Designing a minibinder for a Clostridioides difficile protein

The target is a peptidoglycan-binding domain-containing protein from Clostridioides difficile.

Target sequence: IIRYKKGYVFEVTGPKSYTLNVSNTVVGYNRVESGNPVHLVQLLCRTLDGSSIDDDSEFGPATYNAVKSLQGRLGLTRDGIVGRSHLASCRRALLEKRLSH

Starting binder sequence: DIVVDRSQYSDPDDYYRAATARLTRARDRLRARGRDPVLVRQIEEILEFIQDGYDMYRAAQNGEYYSADDFMNEAAQLQNLLRRLVRQARRQ

Modelled complex:
Amino acid sequence: IIRYKKGYVFEVTGPKSYTLNVSNTVVGYNRVESGNPVHLVQLLCRTLDGSSIDDDSEFGPATYNAVKSLQGRLGLTRDGIVGRSHLASCRRALLEKRLSH
Amino acid sequence: DIVVDRSQYSDPDDYYRAATARLTRARDRLRARGRDPVLVRQIEEILEFIQDGYDMYRAAQNGEYYSADDFMNEAAQLQNLLRRLVRQARRQ
Repeated sequence: IIRYKKGYVFEVTGPKSYTLNVSNTVVGYNRVESGNPVHLVQLLCRTLDGSSIDDDSEFGPATYNAVKSLQGRLGLTRDGIVGRSHLASCRRALLEKRLSH
Repeated sequence: DIVVDRSQYSDPDDYYRAATARLTRARDRLRARGRDPVLVRQIEEILEFIQDGYDMYRAAQNGEYYSADDFMNEAAQLQNLLRRLVRQARRQ
């Protein structure tokens, strides 16, 4: 489960639990390609876009394509790069999902 | 009307003030009437989101990446959802 907290802070609860501030984090090829930031990005794709990708914390072709799909849903440039604009849009989308349920 | 029209604003500071003031008045009126506690809570969550987004926009003027348009467009999307929730509540 992903919860938006405040600003660029996300809380993940599950088999592994953590809190991340991603205000200075960019996920993508030639950026951050592994670890908790990639795991968060994968969970966002699964949660907000219904993606079936593995949440294995490794940024590869499946994650790249899932990110572009989510970017399309969010109205962002489909470049496969997860920066501040992408993550800010995810905070809105998470709230919309919660308010609609 | 419970929300403001994003297309009538070019200044994010004016939009923020107008949107939060109208939502606050609507929340206060509904709370005083005691009829729609779920809608009151939804307005409060949207207010918190808009205030947080405004803070992010203001911080971006200090080197962060969150534009005036990003703030206003995201706030407008949440308010459009709220408009639908209000219509739904009034029909039930």

Every structure here is predicted, and every binding outcome is inferred from those structures rather than measured.

The first mutant carries E74L, in the binder's third helix, and predicted affinity falls. The glutamate hydrogen bonds to target S89 and forms salt bridges with target R91 and R92. Leucine rests against target A88, S89 and R92 but can make none of those polar bonds, so it is probably a poor match for this positively charged patch. The starting design remains the template, the design on which the next mutant is built.

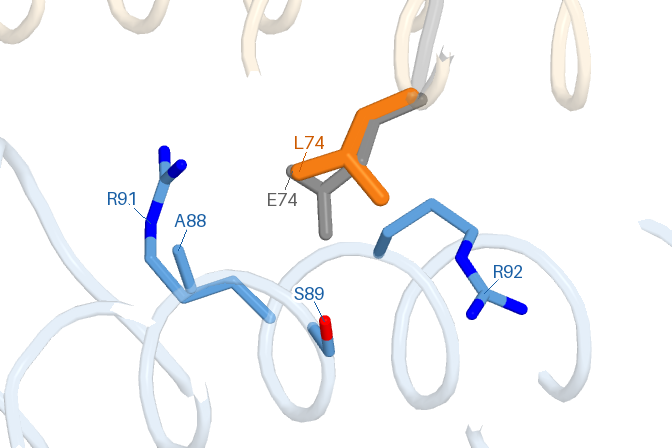
E74L beside target A88, S89, R91 and R92, with the old side chain in gray, the new one in orange and target residues in blue. Dashes in these pictures mark polar contacts in a single prediction; some don't hold up in repeat predictions, and the text doesn't count them.

With E74N+Q77R, predicted affinity rises. Binder N74 gives up the glutamate's salt bridges and its bond to target S89, but hydrogen bonds to target R92. One turn along the helix, binder R77 trades the glutamine's hydrogen bond to target R92 for a salt bridge with target E96, and binder D70 gains a hydrogen bond to target S85. These gains seem to outweigh placing R77 near the like charge of target R92, though neither replacement can be credited alone. This mutant becomes the template.

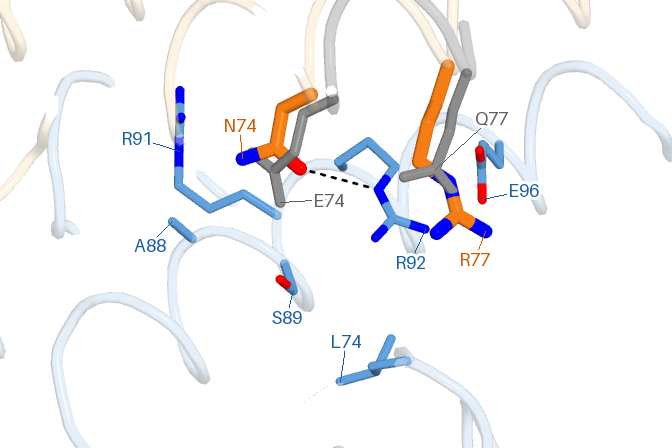
E74N+Q77R with target L74, A88, S89, R91, R92 and E96.

Q79G leaves predicted affinity about the same. Neither side chain at this third-helix position keeps a contact with the target. Glycine usually destabilizes a helix, but no cost is apparent here. The template keeps Q79.

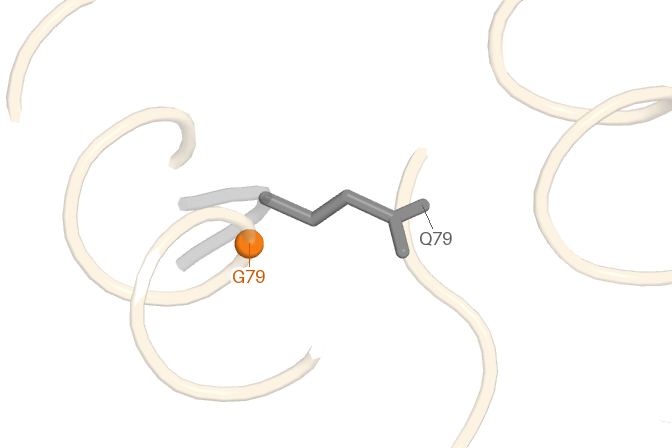
Q79G, with no target residue close enough to draw.

Predicted affinity also holds level with E45Q, in the second helix. The glutamate's salt bridge with target R98 disappears, and the glutamine lies against target L99 instead. Either the bridge contributes little, as is common for charge pairs exposed to water, or the new contact offsets its loss. The replacement is not kept.

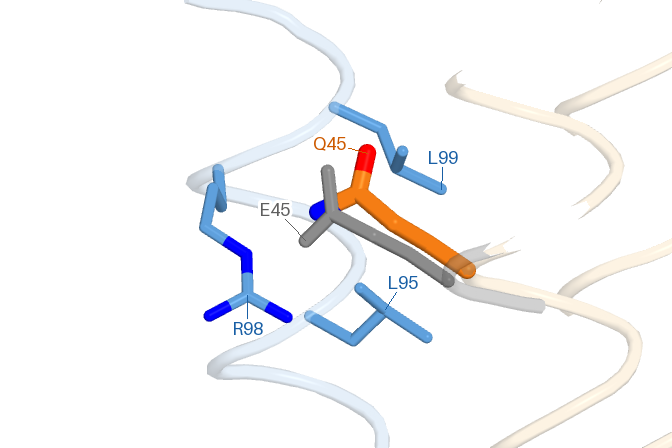
E45Q near target L95, R98 and L99.

The next mutant is R77H+L78W, and predicted affinity falls sharply. Binder H77 reaches target E96 with a hydrogen bond where arginine makes a salt bridge. Binder W78 keeps the leucine's contacts with target R92 and L95 and extends to E96. In the second helix, binder D52 gains a hydrogen bond to target Y4, but binder F49 leaves target Y4 and R91, and binder E45 loses its bridge to target R98. The bulky tryptophan may unseat that helix, though the lost charge at 77 could matter too. The template is unchanged.

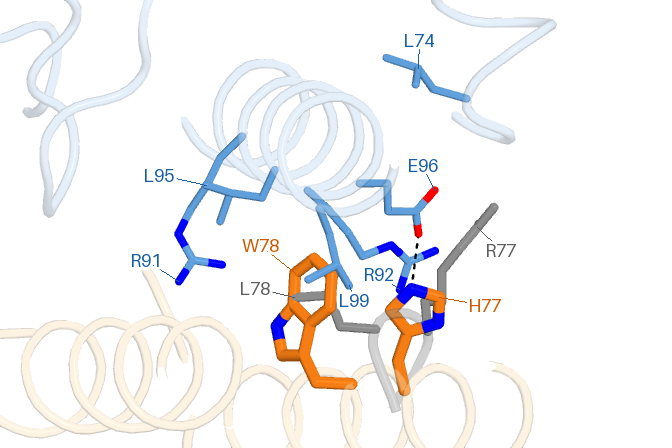
R77H+L78W among target residues including R91, R92, L95 and E96.

V86I raises predicted affinity by a wide margin. Neither valine nor isoleucine has a lasting target contact at this site late in the third helix. The differences appear in the loop between the second and third helices: the backbone of binder E64 now hydrogen bonds to target R84, while binder Y65 leaves R84, settles against target Y8 and bonds to it through its own backbone. The extra carbon may adjust how the binder's helices fit together and so reposition the loop, but the contacts do not establish that link. This mutant is the new template.

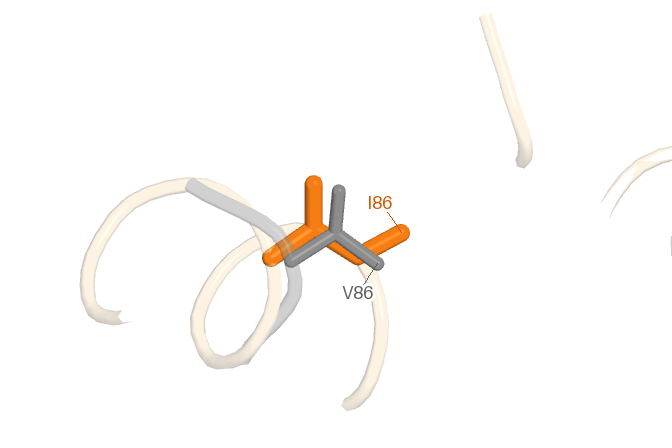
V86I, with no target residue near enough to show.

With R77P, predicted affinity drops steeply. Proline still touches target R92 but cannot form the arginine's salt bridge with target E96, and binder Y65 loses its hold on target Y8 and S23. Proline also lacks the backbone hydrogen that a helix relies on, so distortion of the third helix probably adds to the damage. R77 stays in the template.

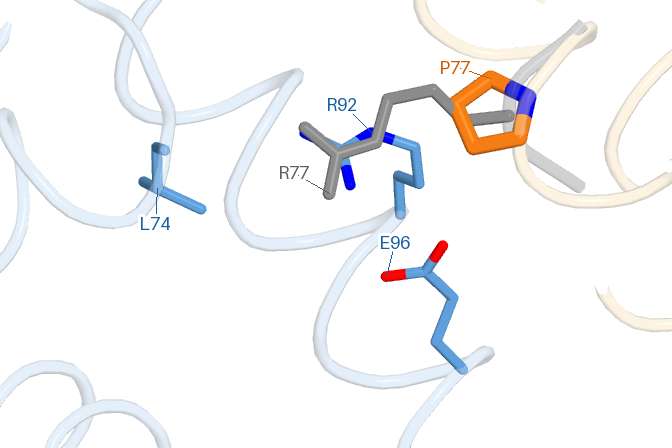
R77P beside target L74, R92 and E96.

T20V+L81F brings a large fall in predicted affinity. Binder position 20, in the first helix, has no stable target contact before or after. Binder F81 meets target E96 and L99 just as leucine does, but the salt bridge from binder R77 to E96 is lost, along with the packing of binder Y65 against target Y8. The larger ring may crowd its surroundings, although an indirect effect of T20V cannot be excluded. Both replacements are discarded.

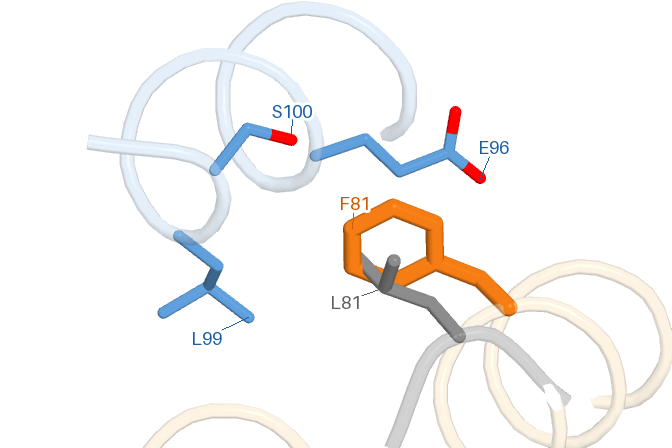
L81F with target E96, L99 and S100.

For Y65D+N80Q, predicted affinity falls. In the template, binder Y65 lies against target Y8 and S23 and makes a backbone hydrogen bond to Y8. Aspartate moves to target R84 and bonds through its backbone to target S85, while binder E64 loses its bond to R84. Binder position 80 engages the target in neither form, so the rearranged loop is the likelier cause. The template stands.

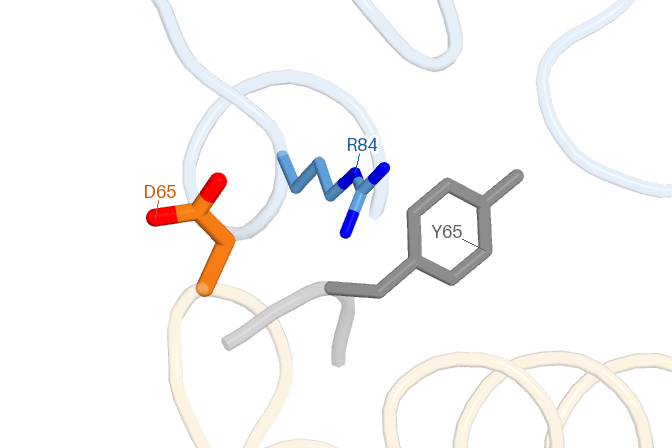
Y65D near target R84, with the old binder laid onto the new pose.

L23M+A60S lowers predicted affinity. Binder position 23 is in the first helix and position 60 in the loop, and neither holds a target contact before or after. Even so, binder Y65 separates from target Y8 and binder Q42 loses its hydrogen bond to the backbone of target L99, while binder E64 comes to rest against target R84. A change within the binder seems to reach the interface, but the contacts do not say which replacement is responsible. Neither is kept.

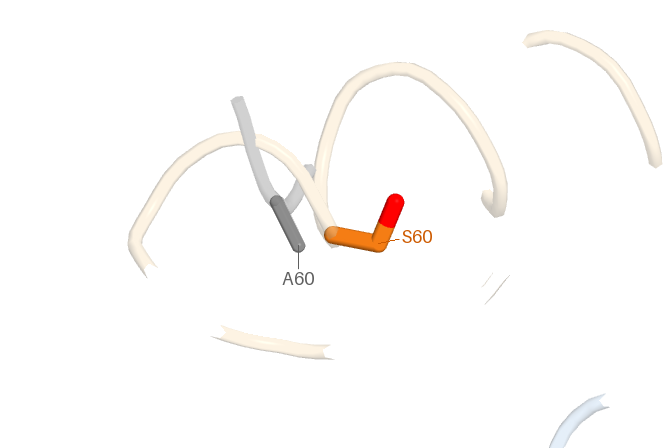
A60S, with the old binder laid onto the new pose and no target residue close enough to draw.

Combining A60S+Y65D leaves predicted affinity essentially unchanged. Binder S60 only grazes target R84, where alanine has no regular contact. Binder D65 again abandons target Y8 and S23, sitting against target R84 and hydrogen bonding to its backbone and to target S85, and binder E64 again loses its bond to R84. The new loop contacts may compensate for the old ones in this pairing. The template does not change.

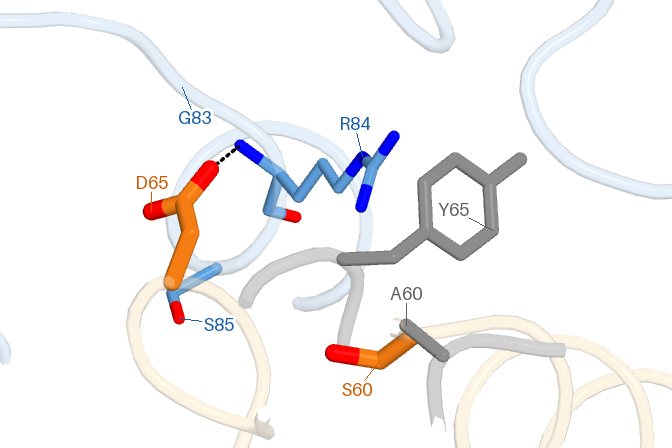
A60S+Y65D with target G83, R84 and S85, the old binder superimposed on the new pose.

The mutant R33E+A60S also shows about the same predicted affinity as the template. Neither binder position has a persistent target contact in either form, and the rest of the interface is undisturbed. Both the charge reversal in the first helix and the loop serine appear tolerated, but they are not carried forward.

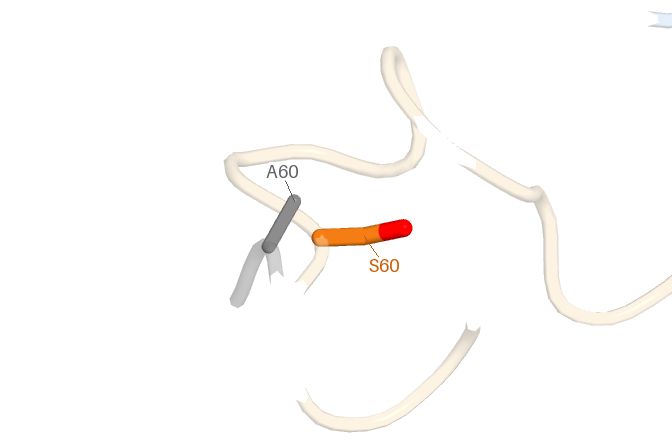
A60S, with no target residue within drawing distance.

With Y65D alone, predicted affinity falls. The aspartate exchanges the tyrosine's contacts at target Y8 and S23 for ones at target G83, R84 and S85. Hydrogen bonds from binder E64 to target R84 and from binder Q42 to the backbone of target L99 are lost. A small charged side chain apparently does not fully replace the aromatic ring. The level result for A60S+Y65D hints that serine at 60 softens this cost. The template keeps Y65.

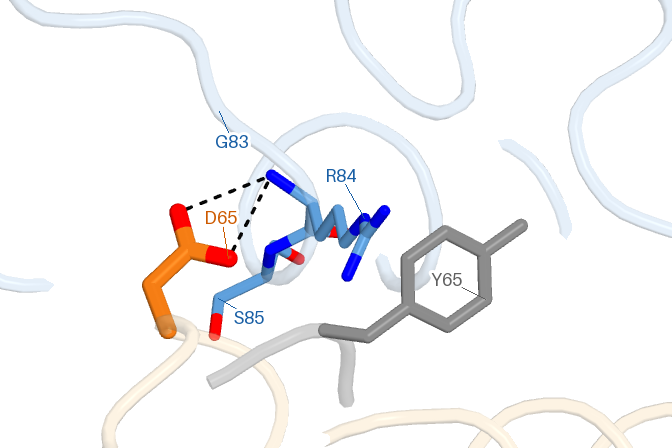
Y65D beside target G83, R84 and S85, with the old binder laid onto the new pose.

A60S+L81F sends predicted affinity far lower. Binder position 60 stays clear of steady contact, and binder F81 keeps the leucine's partners, target E96 and L99. Binder R77 gains a hydrogen bond to the backbone of target L74, while binder Y65 shifts from target Y8 and S23 to R84. Both mutants containing L81F fall heavily and A60S is tolerated in two other pairings, which points to the phenylalanine, although it is not tested alone. The mutant is set aside.

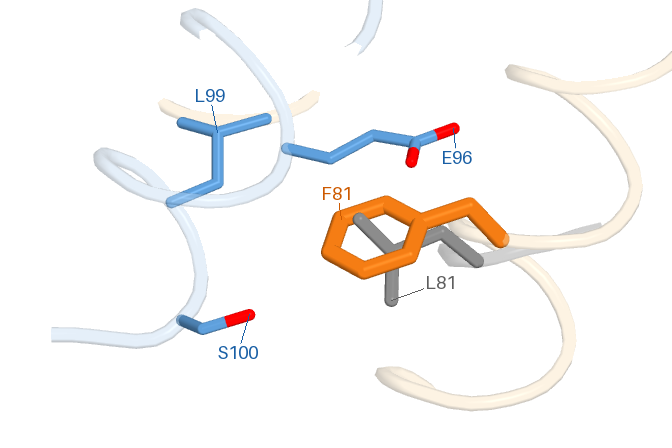
L81F next to target E96, L99 and S100.

Predicted affinity falls a long way with Y66V+L81M. In the template, binder Y66 reaches from the loop to target A88, and binder L81 sits against target E96 and L99. The mutant cannot be placed reliably on the target, so its contacts offer no explanation. Losing the aromatic ring, exchanging leucine for the more flexible methionine, or both could be responsible. The template retains Y66 and L81.

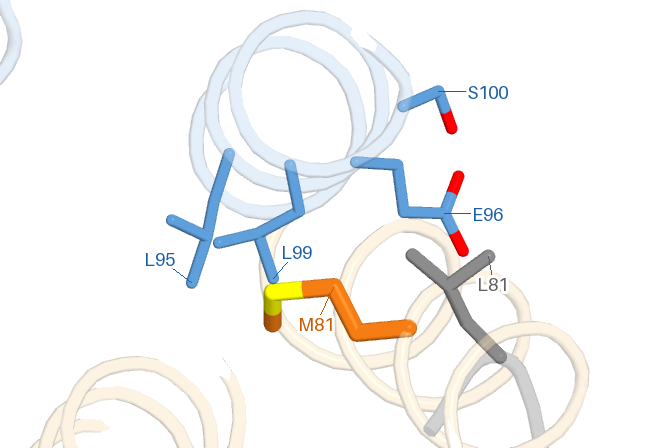
L81M with target L95, E96, L99 and S100, the mutant laid onto the template's pose.

E45Q+E64I cuts predicted affinity sharply. Binder Q45 loses the salt bridge with target R98 and only brushes target L95, R98 and L99. Binder I64 keeps the backbone hydrogen bond to target R84 and adds contacts with target V26 and G83, but its neighbor Y65 stops packing against target Y8 and S23. Since E45Q alone is neutral on an earlier template, suspicion falls on the isoleucine, which may pull the loop out of position. Neither replacement is adopted.

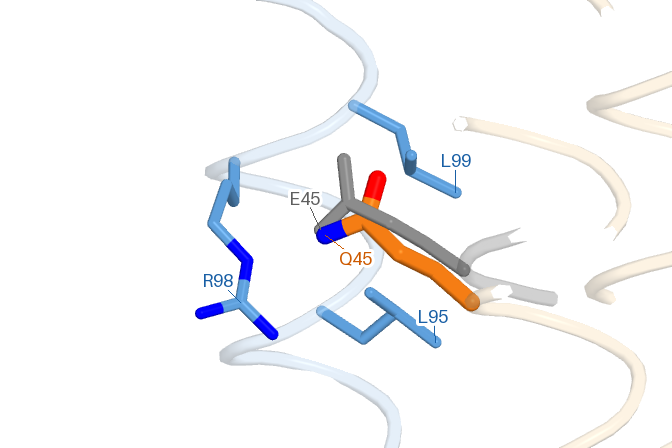
E45Q beside target L95, R98 and L99.

With N74Y, predicted affinity falls heavily. Tyrosine lies against target A88 and R92 but lacks the asparagine's hydrogen bond to R92. Binder Q42 parts from target L99 and binder F49 from target R92, while binder E45 picks up target L95 and binder Y66 picks up target R84 and S85. The ring seems to shift the whole interface. As with leucine here, added packing apparently cannot substitute for a polar bond to target R92. N74 remains in the template.

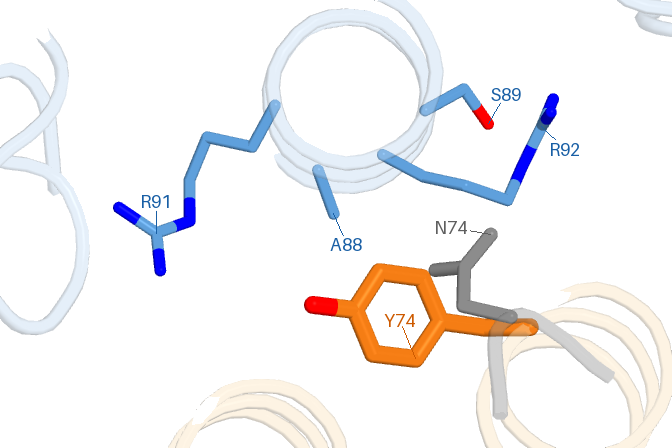
N74Y with target A88, S89, R91 and R92.

L78R produces a steep fall in predicted affinity. The template's leucine fits against target R92 and L95, whereas the mutant has no dependable modelled position from which to read contacts. Arginine would bring a long, positively charged side chain to a nonpolar contact right beside target R92, a plausible reason for the loss. The replacement is dropped.

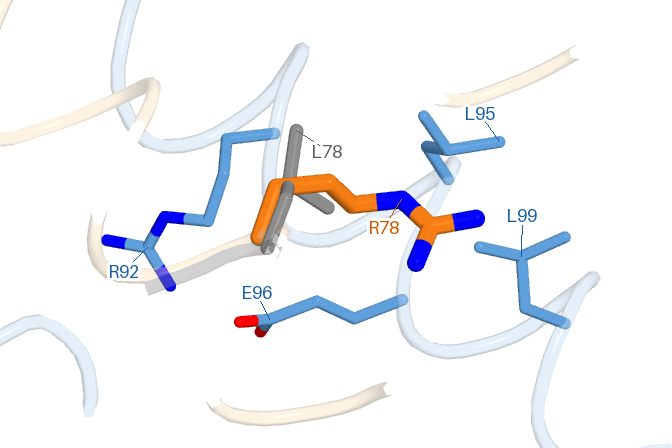
L78R with target R92, L95, E96 and L99, the mutant laid onto the template's pose.

The best design overall is the template carrying E74N+Q77R+V86I. Its predicted affinity is far above that of the starting binder, and its interface is modelled with confidence.

Final binder sequence: DIVVDRSQYSDPDDYYRAATARLTRARDRLRARGRDPVLVRQIEEILEFIQDGYDMYRAAQNGEYYSADDFMNNAARLQNLLRRLIRQARRQ

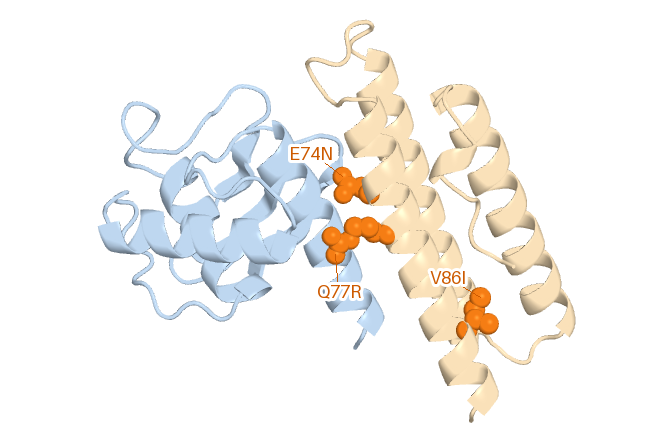
The whole final complex, with the target in pale blue, the binder in pale orange and the side chains of E74N+Q77R+V86I as orange spheres.

The predictions favor a binder that covers the target helix from R91 to L99 with nonpolar side chains. Binder F49 lies against target Y4, R91, R92 and L95, and binder I46 against target L99, though neither is varied here. Binder positions 78 and 81 appear best suited to leucine. Arginine at 78 is strongly disfavored, as are the paired mutants containing tryptophan at 78, or phenylalanine or methionine at 81.

Around that patch, the predictions favor polar partners for the target's charges. Binder N74 hydrogen bonds to target R92 and binder R77 bridges to target E96, a pair whose benefit is seen only jointly. Leucine or tyrosine at 74 and proline at 77 are best avoided. The salt bridge from binder E45 to target R98 looks dispensable. Binder D52 bridges to target R91 and binder D70 bonds to target S85, but their importance is untested.

In the loop, the predictions favor keeping binder E64, Y65 and Y66, with the ring of Y65 against target Y8 and S23. Many mutants with lower predicted affinity lose that packing, although A60S+Y65D shows that another arrangement can draw level. Positions without target contacts also deserve attention: isoleucine at binder position 86 gives the largest predicted gain, possibly by changing how the binder presents this loop to the target.